Mutating a minibinder against an HD domain-containing protein

The target is an HD domain-containing protein from Hyphomicrobiales.

Target sequence: MLHRAAKIAEQAHSGQKDKTGRPYIEHLRRVADAVETLDEKTVAYLHDVVEKGEGWSLERLEQAGFSSSVVAAVDALTKRMDESEQGFICRAASNALARSVKEADLKDNLWQAHQAGLSPARYETGLVVLHGLNASA

Starting binder sequence: MSEEKKEILKKFMDLIFKILDGDEKAEEEYDKLKEEHPDLAKKALKKASKLYKEINKNFEYKKFSDPKTREKIFDKFMKYLEEAR

In silico complex, binder last:
Amino acid sequence: MLHRAAKIAEQAHSGQKDKTGRPYIEHLRRVADAVETLDEKTVAYLHDVVEKGEGWSLERLEQAGFSSSVVAAVDALTKRMDESEQGFICRAASNALARSVKEADLKDNLWQAHQAGLSPARYETGLVVLHGLNASA
Amino acid sequence: MSEEKKEILKKFMDLIFKILDGDEKAEEEYDKLKEEHPDLAKKALKKASKLYKEINKNFEYKKFSDPKTREKIFDKFMKYLEEAR
């Protein structure tokens, strides 16, 4: 399943760039490398596929054979219309797989912002919320 | 801590809350103030983390999108600033 997730991500994000101008798959690979378990790495590769991938849905991920826990984590990592950033972080934090991936994703975006000369403020403050939840939970 | 430093710290904490509520103008103000006072920015982030730890114990973060919950967070935030340590 991890190899399948990486292949789906590479194809779905083909031609997309991260904030540094590098291929988007490299962002996903850095996030996957920053988490520990096979399920976490699988979710890391898939975490933006519904939002930014052409033709992917939670249903299609189920049909591709991903477990309900992986699909639920991807759902928790897919920002909803009119959802605040801190509301999104809180929702992601309520799912164990999604929480680990969200932390790695915020850290990678912080690194990207520094590399690109963009404001780090959103990612620094997002980590404040997440770390508060981690210390209490 | 001097009274001036306490006021700057309160401004940082206010900006952090606004950024978390999606205020893009607050990001610019935060970055400018951080250039002027980098050590106070670090202190503000640490205090905000402690505030969220306290809020998490009392308010379950699943309800964070609720306007009343955000108002309670803001009130605790302001109380924490008054106690500045």
């Amino acid at each position: 399943m991890l190899h399948r997730a990486a292949k789906i991500a590479e194809q779905a994000h083909s031609g997309q760039k991260d904030k540094t101008g590098r291929p988007y798959i490299e962002h996903l690979r850095r996030v996957a490398d920053a988490v520990e378990t096979l399920d976490e790495k699988t979710v890391a590769y898939l975490h933006d596929v519904v939002e930014k991938g052409e033709g992917w849905s939670l249903e299609r991920l189920e049909q591709a054979g991903f477990s309900s826990s992986v699909v639920a984590a991807v759902d928790a990592l897919t920002k909803r219309m009119d959802e605040s950033e801190q509301g999104f972080i809180c929702r992601a934090a309520s799912n164990a797989l999604a929480r680990s991936v969200k932390e790695a994703d915020l850290k990678d975006n912080l690194w990207q912002a520094h590399q690109a000369g963009l404001s780090p403020a959103r990612y620094e403050t997002g980590l404040v919320v997440l770390h508060g939840l981690n210390a209490s939970a | 801590m001097s009274e001036e430093k306490k006021e700057i710290l309160k401004k940082f904490m206010d900006l952090i809350f606004k950024i978390l509520d999606g205020d893009e103008k607050a990001e610019e103000e935060y970055d400018k103030l951080k250039e002027e006072h980098p050590d106070l920015a670090k202190k503000a982030l640490k205090k905000a983390s402690k505030l969220y730890k306290e809020i998490n114990k009392n308010f379950e973060y699943k309800k964070f999108s609720d306007p009343k919950t955000r108002e309670k967070i803001f009130d605790k935030f302001m109380k924490y600033l008054e106690e500045a340590r």

Every structure and outcome here is a prediction, and none rests on a binding measurement.

1. What does I16F/I19M/L20H do to the starting binder, our initial template? In helix 1, I16 rests on target T125, I19 on A121 and T125, and L20 on Q86, T125 and V129. The variant is a poorer predicted binder and is set aside. F16 adds target V129 and M19 keeps its partners, while H20 hydrogen-bonds to E85 and T125 but leaves V129. A polar ring may suit this patch less than leucine, though any of the mutations could be responsible.

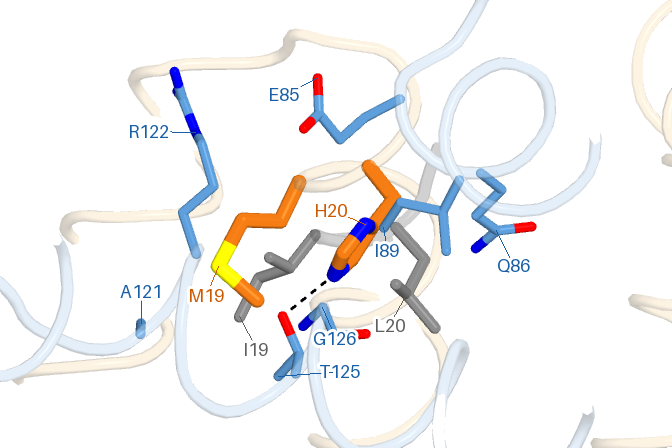
L20H and I19M near target E85, Q86, A121 and T125, with old side chains in gray, new ones in orange and target residues in blue. The close-ups each come from a single predicted structure, whose polar contacts are dashed; only those that persist from model to model count as bonds in the text.

2. How does K53R/Y61F fare? K53 in helix 3 lies against target G132 and A135, and Y61 in helix 4 against C90 and L133. Predicted binding is stronger, and this becomes the template. R53 keeps the same partners, F61 retains only L133, and binder L20 and Y52 gain contact with target Q86. A closer fit there may help, but neither mutation can be credited alone.

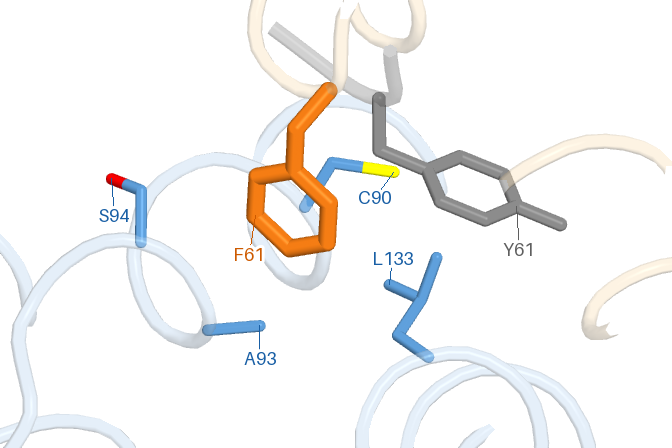
Y61F beside target C90, A93, S94 and L133.

3. What follows from E27A/Y30H/K34R in helix 2? E27 and Y30 touch target A121, while E27 and K34 form salt bridges with target R122 and E124, respectively. The calculation disfavors the variant, so the template stays. H30 and R34 preserve the old contacts, with R34 adding P120, but A27 only grazes the target. Losing the charge pair with R122 is a plausible cause.

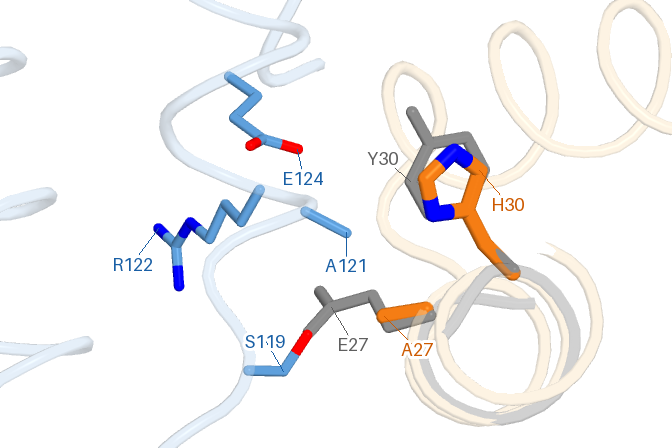
E27A and Y30H near target S119, A121, R122 and E124.

4. What about E24T/E27Y/Y52P? E24 and E27 both pair with target R122, and Y52 in helix 3 hydrogen-bonds to Q86 and covers V129 and G132. This is a far poorer predicted binder and is dropped. No reliable binding arrangement emerges. Proline probably disrupts the helix as well as removing the ring, and both acidic partners of R122 disappear with it.

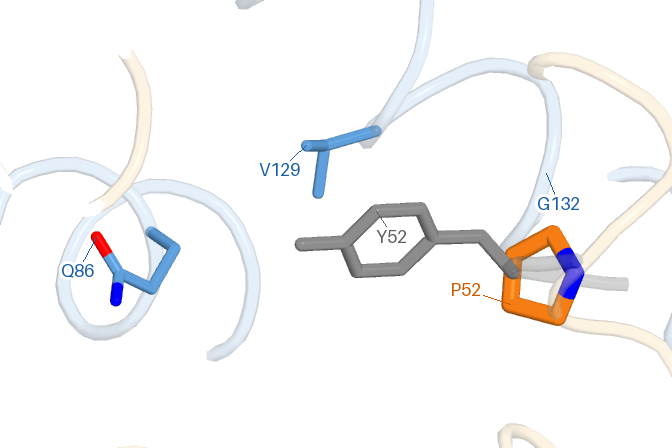
Y52P with target Q86, V129 and G132.

5. What does E24Q do by itself? It neutralizes a helix 2 residue that forms a salt bridge with target R122. Predicted binding is about the same, and the template is kept. Q24 hardly reaches R122, so this bridge seems dispensable, perhaps because binder E27 already supplies a countercharge.

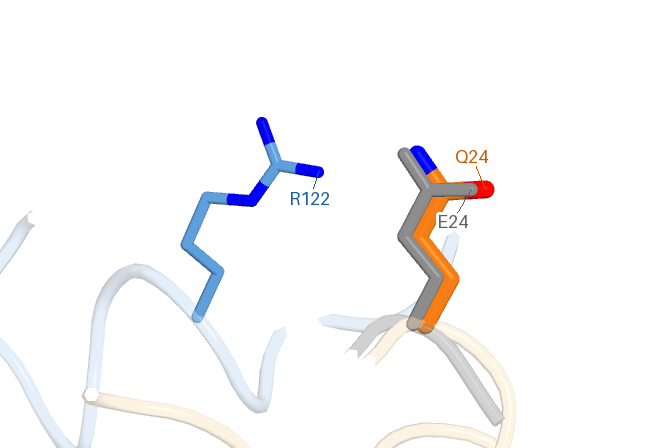
E24Q next to target R122.

6. How does I19W/A48W compare? I19 sits on target A121 and T125, and A48 in helix 3 just brushes V128. The pair is expected to reduce affinity greatly and is discarded. The complex can no longer be modelled with confidence. The bulky rings may crowd the target helix or the binder's own core.

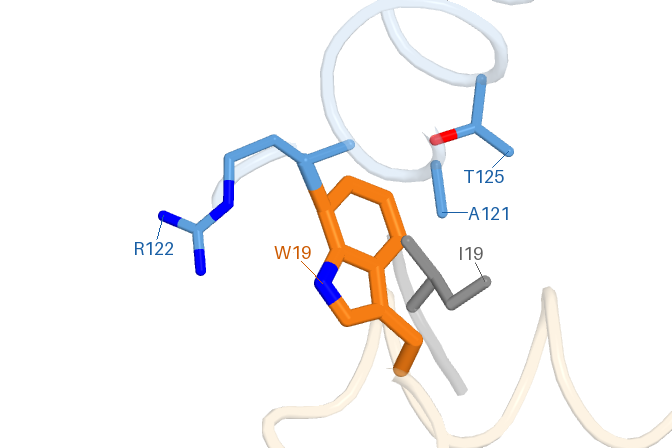
I19W near target A121, R122 and T125.

7. What happens with N56A/F61Y? Both original residues touch target L133, and N56 in helix 3 also hydrogen-bonds to its backbone. Predicted affinity is essentially unchanged, as is the template. A56 makes only glancing contact, while Y61 bonds to the L133 backbone and reaches C90 and S94. The tyrosine hydroxyl may compensate for the missing amide.

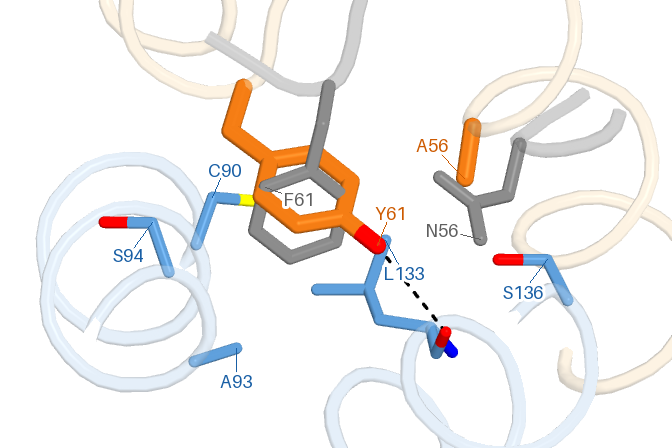
F61Y and N56A around target C90, S94, L133 and S136.

8. What is the effect of Y30W/N56D? Y30 leans on target A121, and N56 bonds to the backbone of L133. Predicted binding is weaker, so neither is kept. W30 still meets A121, D56 loses its hydrogen bond, and binder L20 loses its backbone bond to target Q86. Charged aspartate cannot donate to a carbonyl, and no Y61 is present to stand in, though tryptophan may share the cost.

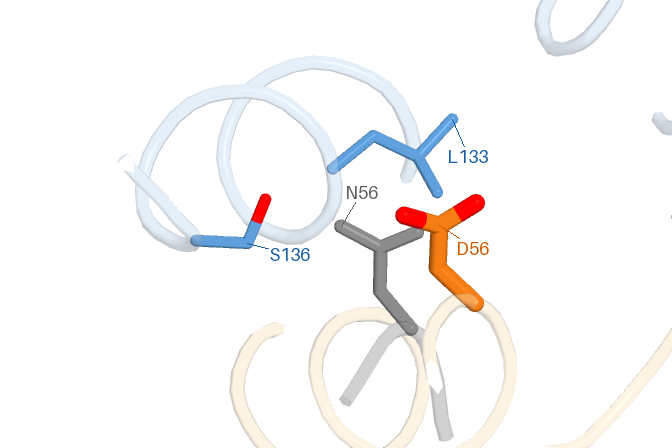
N56D near target L133 and S136.

9. How does K34H perform? The helix 2 lysine forms a salt bridge with target E124. The mutation is disfavored by the calculation and left out. H34 and binder Y30 now hydrogen-bond to E124, while binder E24 and N56 lose their links to target R122 and the L133 backbone. Shorter and mostly neutral, histidine is probably an inadequate substitute for lysine's charge.

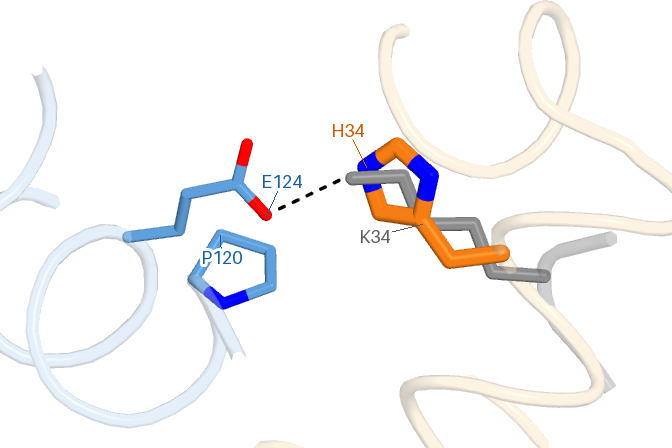
K34H beside target P120 and E124.

10. What does S65E do? This helix 4 serine has no lasting contact with the target. The variant is a better predicted binder and takes over as the template. E65 makes no consistent contact either, so direct interactions do not explain the gain. An electrostatic effect at longer range is possible.

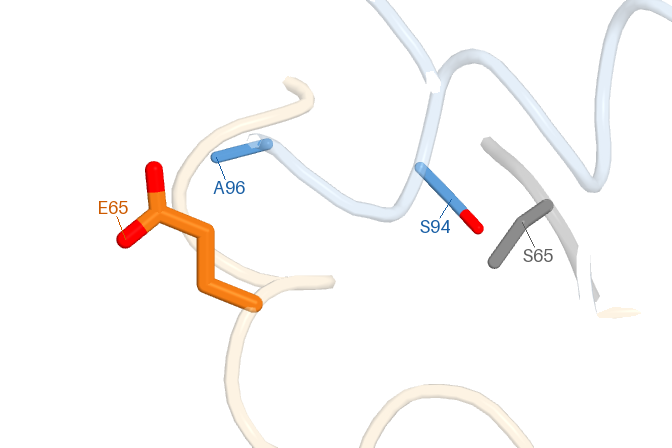
S65E near target S94 and A96, with the old binder superimposed on the new pose.

11. And F64M, next door? In the current template, F64 does not touch the target consistently. The mutation is expected to enhance affinity and is carried forward. M64 settles against target S94, although binder Y52 loses contact with L133. Flexible methionine may fit this edge more easily than a rigid ring.

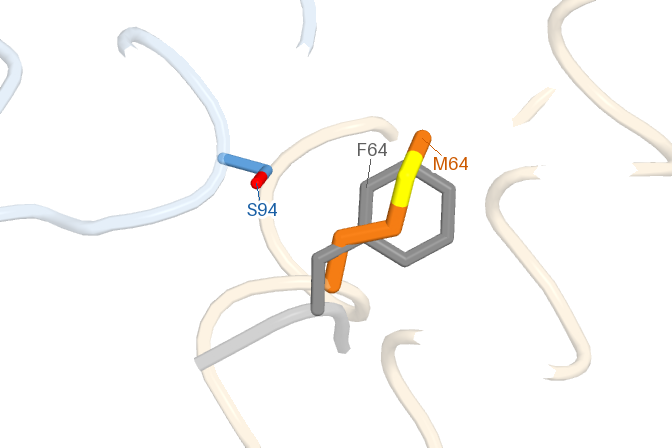
F64M beside target S94.

12. How does R70K/L81F in helix 5 turn out? R70 lies against target S94 and hydrogen-bonds to its backbone, while L81 touches Q86. Predicted binding weakens, and the template stands. K70 only skims target S84, F81 has no stable partner, and binder F74 leaves target C90. Helix 5 appears to lose its seating, through either mutation or both.

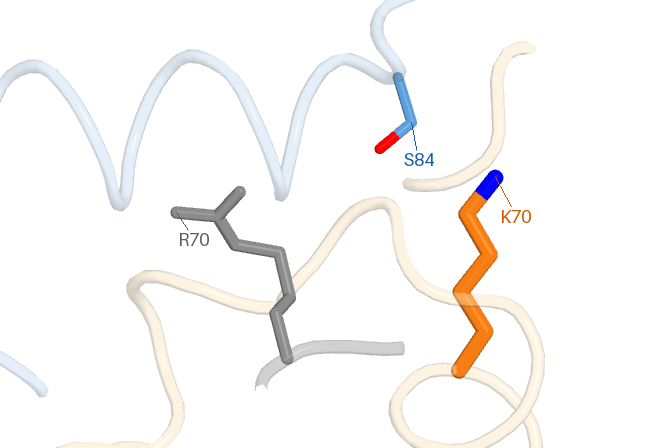
R70K near target S84, with the old binder superimposed on the new pose.

13. What comes of K43L? This helix 3 lysine makes no persistent target contact. The variant is a much poorer predicted binder and is not retained. L43 makes none either, but binder F74 loses target C90 and R91, and binder N56 loses its bond to the A135 backbone. The effect seems indirect, and its cause is unclear.

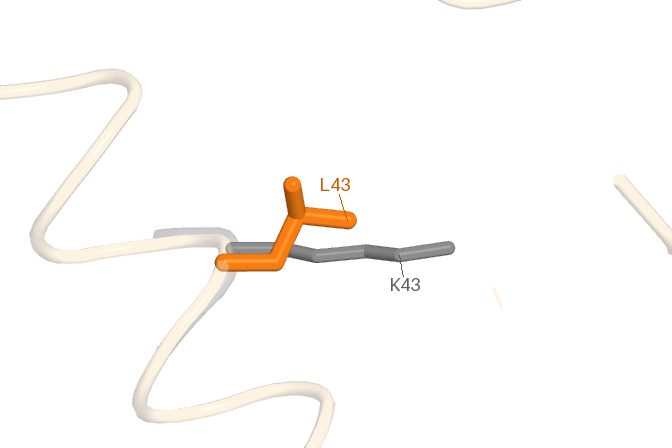
K43L, with no target residue close enough to be drawn.

14. What does E24K/K42E/I55V bring? E24 pairs with target R122, whereas K42 and I55 in helix 3 have no regular target partners. The calculation favors this variant, making it the template. None of the new side chains holds a target contact, but binder N56 gains a hydrogen bond to the backbone of target G132. That may contribute, though the responsible mutation is unknown. The bridge from position 24 again looks unnecessary.

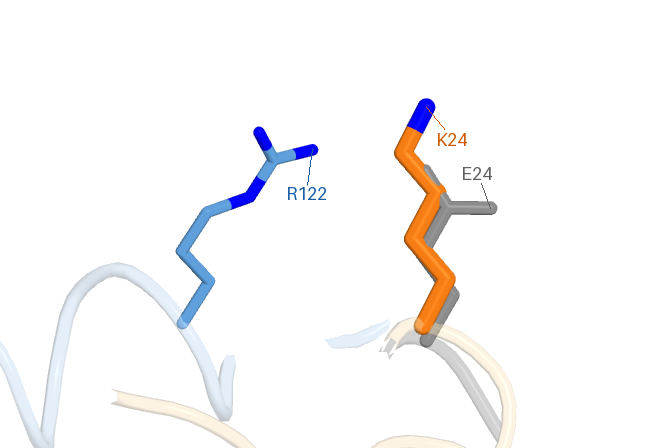
E24K near target R122.

15. How does R53H compare? R53 stretches along target G132 and A135. The mutation is expected to reduce affinity, so arginine stays. H53 gains a backbone hydrogen bond with G132 but loses A135, and binder N56 and R70 lose their bonds to target G132 and S94. A long side chain, as in lysine or arginine, seems to span this end of the target helix better.

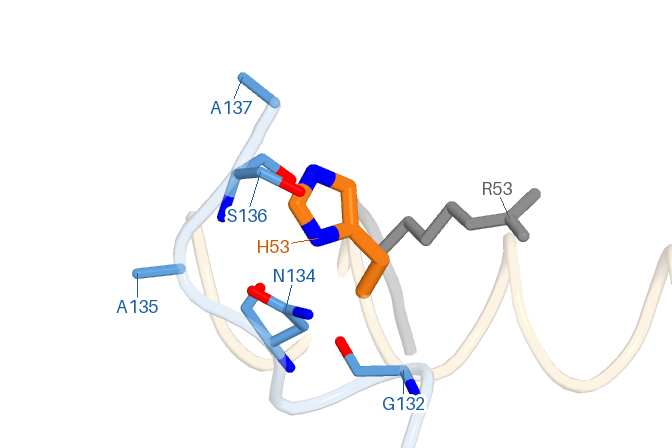
R53H near target G132, N134, A135 and S136.

16. What results from M64K/F74L? M64 touches target S94, and F74 in helix 5 covers C90 and R91. Predicted binding is weaker, and the template is unchanged. L74 keeps both partners, but K64 has no steady one and binder F61 loses target L133. Poorer nonpolar packing is a likely reason, whether from the added charge or the smaller side chain.

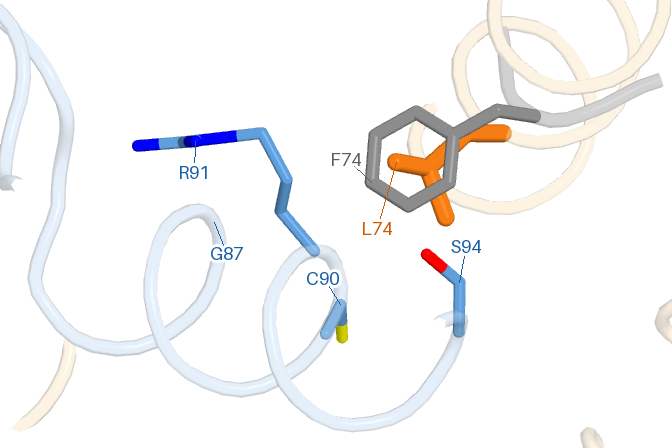
F74L beside target G87, C90, R91 and S94.

17. What about M64L/M78V? M64 rests on target S94, and M78 in helix 5 on C90. This variant is strongly disfavored by the calculation and is dropped. The binder shifts on the target, with L64 only grazing Q86 and V78 holding no contact. The shorter, branched side chains may lack methionine's reach, though their separate effects are unknown.

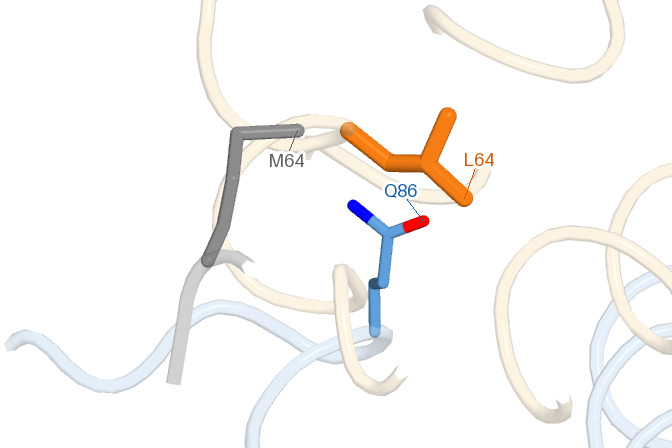
M64L near target Q86, with the old binder superimposed on the new pose.

The best design is variant 14, which carries E24K/K42E/K53R/I55V/Y61F/F64M/S65E. It is a far better predicted binder than the start, and its interface is modelled with confidence.

Final binder sequence: MSEEKKEILKKFMDLIFKILDGDKKAEEEYDKLKEEHPDLAEKALKKASKLYREVNKNFEFKKMEDPKTREKIFDKFMKYLEEAR

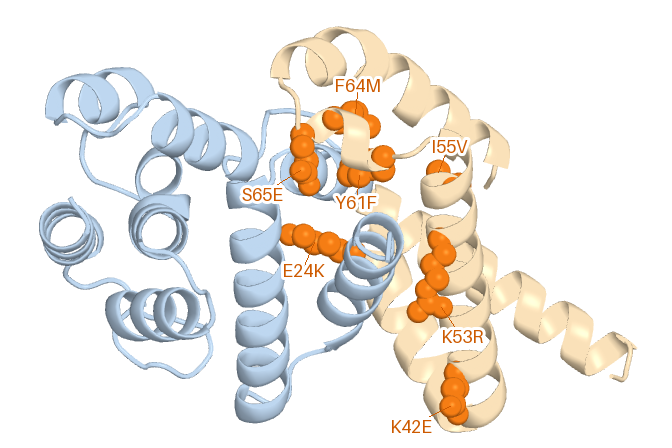
The whole final complex, with the target in pale blue, the binder in pale orange and side chains that differ from the start as orange spheres.

The predictions favor nonpolar cover along the target helix from A121 to L133, supplied by binder I16, I19, L20, Y30, L45, Y52 and F61. Around target Q86, C90 and S94, they favor methionine at binder position 64, alongside F74, F77, M78 and L81. Many of these positions were changed only in combination, or not at all, so their individual roles are inferred.

At the edges, the predictions favor an acid at binder position 27 for target R122, a base at 34 for E124 and a long side chain at 53. Binder N56 and R70 provide hydrogen bonds to the target backbone. Glutamate is favored at 65, and in the final model it pairs with target R99. Position 24 needs no acid.

The calculation argues against histidine at binder positions 34 and 53 and leucine at 43. With less certainty about each mutation, it also argues against proline at 52, tryptophans at 19 and 48, and shortening the methionines at 64 and 78.